Interviewer: The surface this antibody Fv covers runs across helices, strands and loops of a putative quinol monooxygenase from Alphaproteobacteria, mixing nonpolar and charged side chains.

The target sequence: MPGTGGAWGRIRKHLTGRAMSDGEAKKIGLVAILTARAGSAAALKDALAAIIPGVRTEPGCLRYDMNVDVEDEHRVVMLEEWSSEAALEAHAQAPAFRSLAARFNELLEVVPVLMRLRLVTMP

The starting Fv, numbered sequentially along each chain: VH: QVQLKQSGPGLVAPSQSLSITCTVSGFGLFEVGVSWVRQPPGKGLEWLGVIRNNGNIYYNSALKSRLTISKDNSKSQVFLKMNSLQSEDTARYYCASRTIYDPAKVYWGQGTSVTVSA VL: DVLMTQSPLSLPVSLGDQASISCRSSQSLVDFEGDNLLEWYLQKPGQSPKLLIYKASNRASGVPNRFSGSGSGTDFTLKISRVEAEDLGVYYCFQTKSHIETFGGGTKLEIK

What kind of evidence do we have?

Designer: Every structure and binding outcome here comes from computation, not experiment.

Interviewer: What does heavy-chain I100D, in CDR-H3, do?

Designer: Computed binding drops sharply. The isoleucine rests against target L114, and a backbone hydrogen bond links it to target R116. The aspartate variant cannot be placed reliably, so I can only infer that a charge suits this nonpolar contact poorly. The starting design stays.

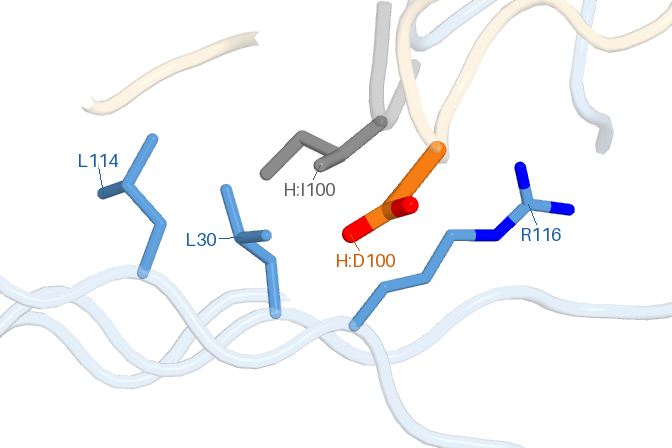
Heavy-chain I100D overlaid on the earlier pose, with the old side chain gray, the new orange, and target L30, L114 and R116 blue. Only one of the repeated predictions is pictured each time, with dashes for its possible hydrogen bonds; only those that persist from model to model count as bonds in the text.

Interviewer: And heavy-chain G28F, in CDR-H1?

Designer: It is superior by the score and becomes the best design so far. Glycine only grazes target R98, whereas phenylalanine lies against target A101 as the binder shifts. The ring probably covers helix surface that glycine leaves bare.

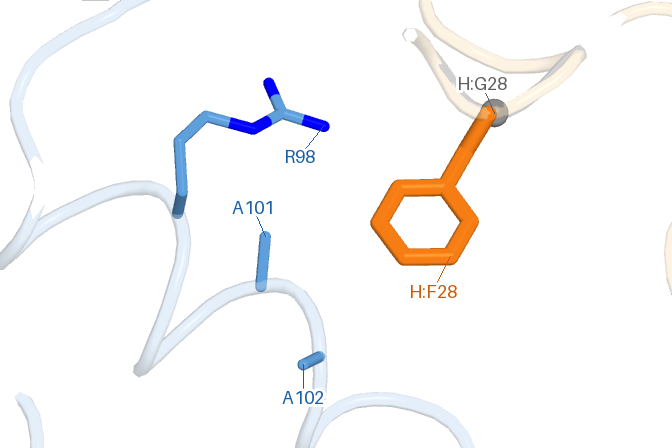
Heavy-chain G28F beside target R98, A101 and A102.

Interviewer: What about heavy-chain P103S, in CDR-H3?

Designer: Computed binding goes up, and the substitution is kept. Proline simply leans on target E85; serine hydrogen-bonds to it through both backbone and side chain, using donors that proline lacks. That apparently outweighs what the shifted pose loses: heavy-chain Y101's backbone hydrogen bond to target R116, heavy-chain D102's packing with target E89, and light-chain K55's salt bridge to target E85.

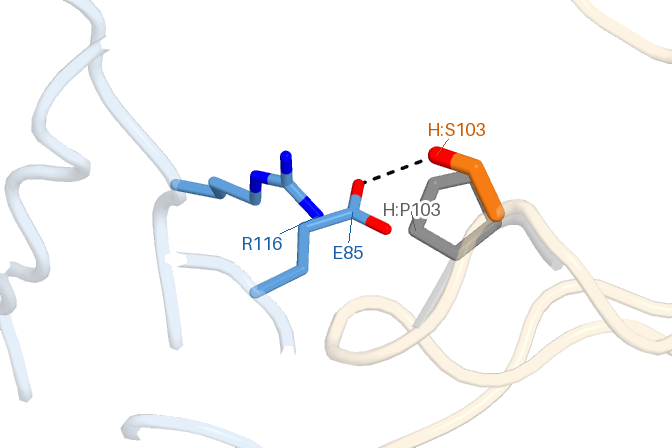
Heavy-chain P103S with target E85 and R116.

Interviewer: How does heavy-chain E31D, in CDR-H1, fare?

Designer: It is far inferior by the score and is dropped. Glutamate forms a salt bridge with target R98, while the aspartate variant yields no trustworthy pose. The charge is the same, so the shorter reach may be responsible.

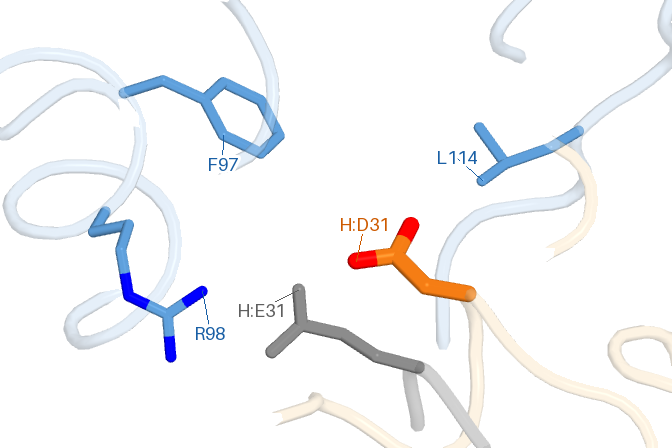
Heavy-chain E31D near target F97, R98 and L114.

Interviewer: And heavy-chain E31Q?

Designer: That is expected to hurt, so glutamate stays. Glutamine loses the salt bridge and merely brushes target A92, F97 and L114. It has glutamate's length without the charge, so the two trials together suggest that both matter.

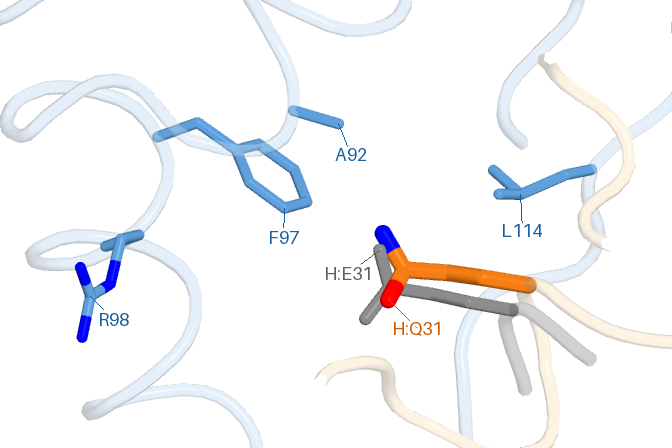
Heavy-chain E31Q with target A92, F97, R98 and L114.

Interviewer: What happens with heavy-chain D102T, in CDR-H3?

Designer: It is expected to help, and it joins the best design so far. Aspartate holds a negative charge near target E85 and E89. Neutral threonine nestles against both and hydrogen-bonds to E85. The pose adjusts, and heavy-chain K105 gains packing and a salt bridge with target E89. Relief of repulsion is a likely cause.

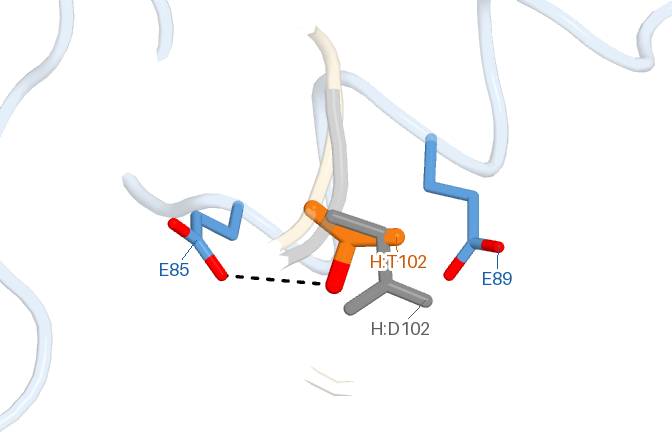
Heavy-chain D102T beside target E85 and E89.

Interviewer: What about heavy-chain F30I, in CDR-H1?

Designer: Computed binding falls steeply, so phenylalanine remains. Its ring sits against target F104, V111, P112 and L114. In a shifted pose, isoleucine keeps the others but misses F104. Being nonpolar seems insufficient without the ring's reach and shape.

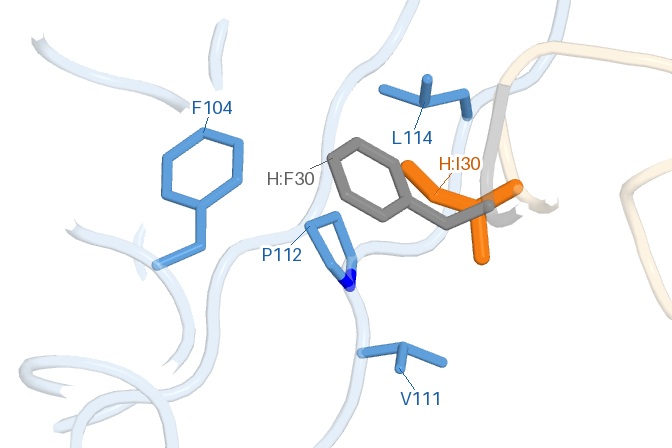
Heavy-chain F30I among target F104, V111, P112 and L114.

Interviewer: And heavy-chain T102L?

Designer: The score is about level, and threonine stays. Leucine still lies against target E85 and E89, but the pose moves, and the hydrogen bond disappears along with heavy-chain K105's contacts to target E89. This suggests that threonine's advantage over aspartate comes mostly from removing the charge.

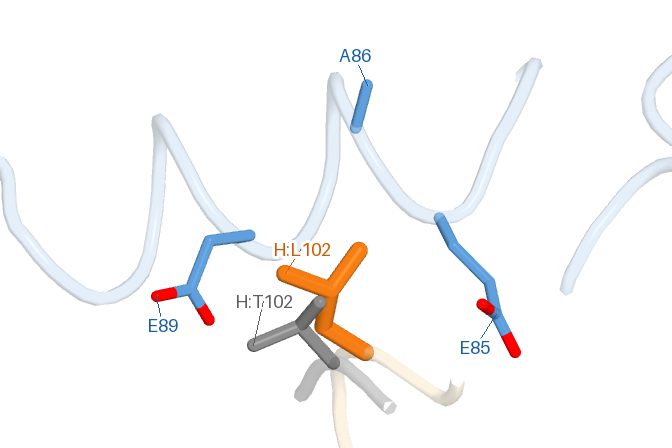
Heavy-chain T102L with target E85, A86 and E89.

Interviewer: What does heavy-chain F28K do?

Designer: It is inferior by the score and is set aside. In the best design so far, phenylalanine covers target R98 and A101. Lysine hardly meets R98, and their like charges may repel. The binder repositions, losing light-chain E33's backbone hydrogen bond to target K26. New contacts, from heavy-chain A96 and W108 to target M1 and from heavy-chain Y101 to target L114, evidently do not compensate.

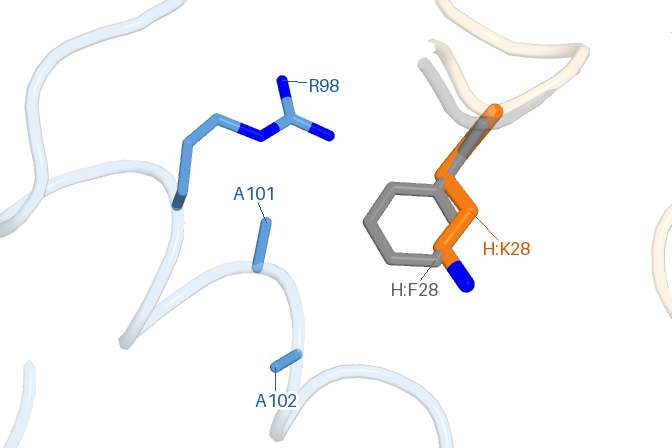
Heavy-chain F28K near target R98, A101 and A102.

Interviewer: And heavy-chain F28Y?

Designer: Computed binding is essentially unchanged, so phenylalanine is retained. Tyrosine also covers target R98 and A101, although heavy-chain F27 loses its contact with target Q93. Either aromatic ring appears to serve.

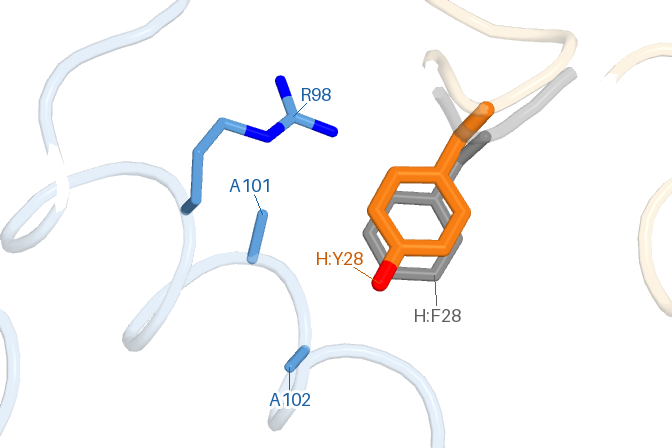
Heavy-chain F28Y near target R98, A101 and A102.

Interviewer: How does heavy-chain Y101G, in CDR-H3, turn out?

Designer: It is expected to hurt badly and is discarded. Tyrosine lies along target L88, E89 and A92, while glycine only skims target E85, L88, E89 and R116. Heavy-chain T102 also loses its hydrogen bond to target E85. Removing the ring probably leaves a gap and loosens the loop.

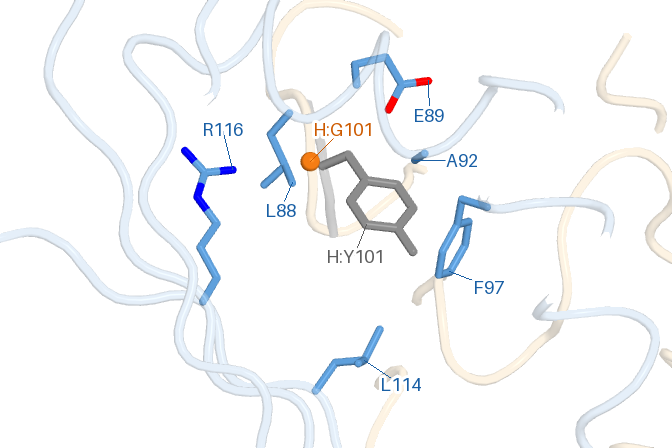
Heavy-chain Y101G with target L88, E89, A92 and R116.

Interviewer: What about light-chain N58D, in CDR-L2?

Designer: It makes little difference to the score and is not adopted. The pose shifts, but neither residue touches the target consistently, which probably explains why the added charge matters so little.

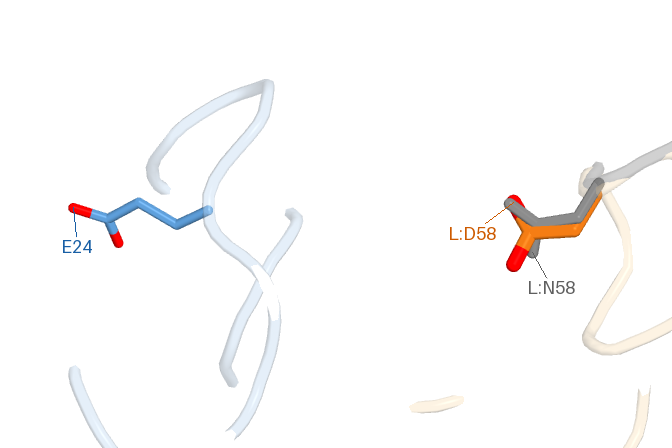
Light-chain N58D with target E24.

Interviewer: And light-chain D35G, in CDR-L1?

Designer: Computed binding holds roughly steady, and aspartate stays. Glycine makes no lasting contact, so the salt bridge to target K26 goes, as does light-chain E33's backbone hydrogen bond to that lysine. The lost contacts do not explain the tie; perhaps they contribute little.

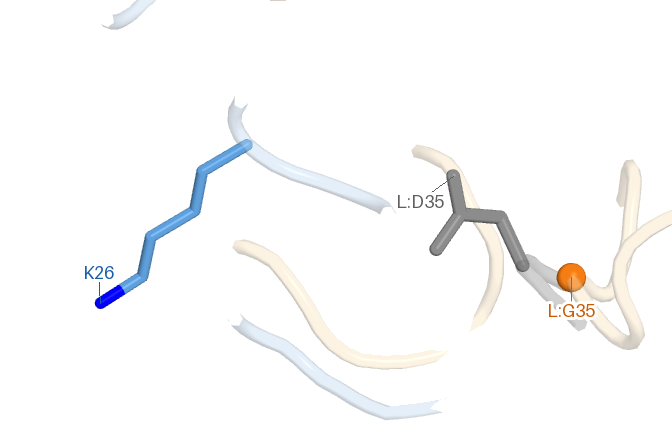
Light-chain D35G beside target K26.

Interviewer: What happens with heavy-chain T102S?

Designer: It scores about the same, leaving threonine in place. Serine lacks threonine's hydrogen bond and only brushes target E85, E89 and R116, and heavy-chain K105 loses its packing against target E89. As with leucine, avoiding negative charge seems to matter more than a particular contact.

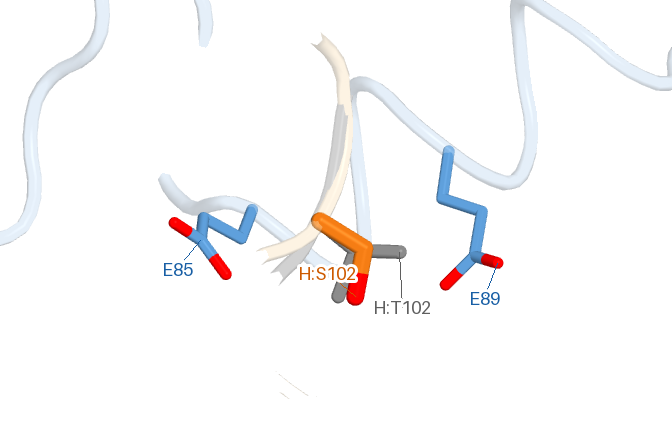
Heavy-chain T102S beside target E85 and E89.

Interviewer: And heavy-chain G26P, in CDR-H1?

Designer: It is expected neither to help nor to hurt, so glycine stays. Both residues scarcely reach target R98. As the pose shifts, heavy-chain F27 loses its packing with target Q93, and heavy-chain F28 with target R98, at no evident cost.

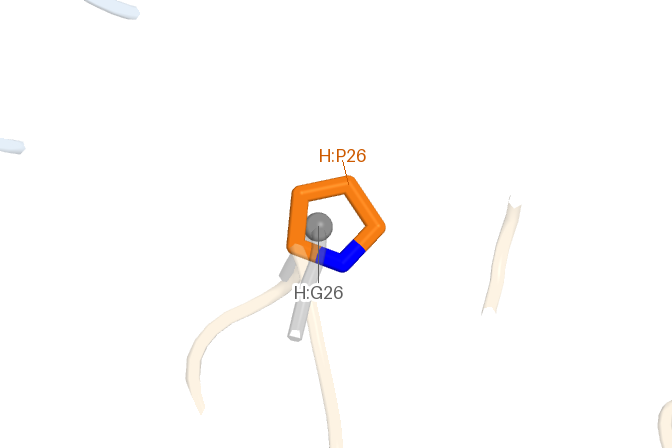
Heavy-chain G26P, with no target residue close enough to be drawn.

Interviewer: Which design is best overall?

Designer: The one carrying heavy-chain G28F, D102T and P103S. It is far superior to the start by the score, and its interface is predicted with confidence.

Its sequence: VH: QVQLKQSGPGLVAPSQSLSITCTVSGFFLFEVGVSWVRQPPGKGLEWLGVIRNNGNIYYNSALKSRLTISKDNSKSQVFLKMNSLQSEDTARYYCASRTIYTSAKVYWGQGTSVTVSA VL: DVLMTQSPLSLPVSLGDQASISCRSSQSLVDFEGDNLLEWYLQKPGQSPKLLIYKASNRASGVPNRFSGSGSGTDFTLKISRVEAEDLGVYYCFQTKSHIETFGGGTKLEIK

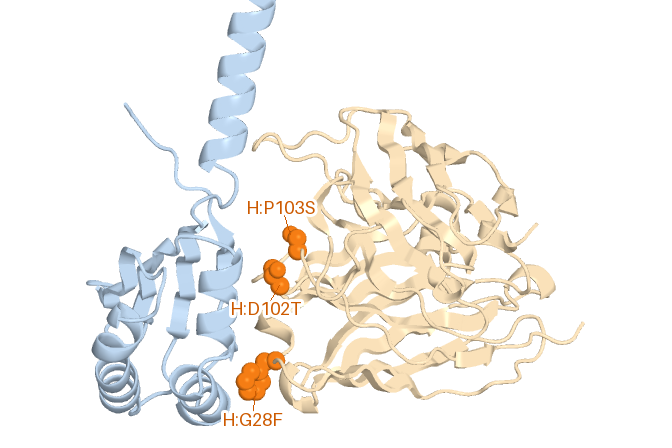
The final complex, with the target pale blue, the binder pale orange, and side chains that differ from the start as orange spheres.

Interviewer: So what does this target want from a binder?

Designer: The predictions favor an interface carried by CDR-H1 and CDR-H3. They prefer large, mostly nonpolar side chains: heavy-chain F30 reaching target F104, heavy-chain I100 against target L114, heavy-chain Y101 along target L88 and A92, and an aromatic ring at heavy-chain position 28 over target R98 and A101.

They also favor glutamate at heavy-chain position 31 to pair with target R98. Beside target E85 and E89, they prefer an uncharged residue at heavy-chain position 102 and a hydrogen-bond donor such as serine at 103. The light-chain positions tried appear tolerant.

For predicted binding, avoid shrinking heavy-chain F30 or Y101, shortening or neutralizing heavy-chain E31, placing lysine at heavy-chain position 28, or putting negative charge at heavy-chain positions 100 and 102.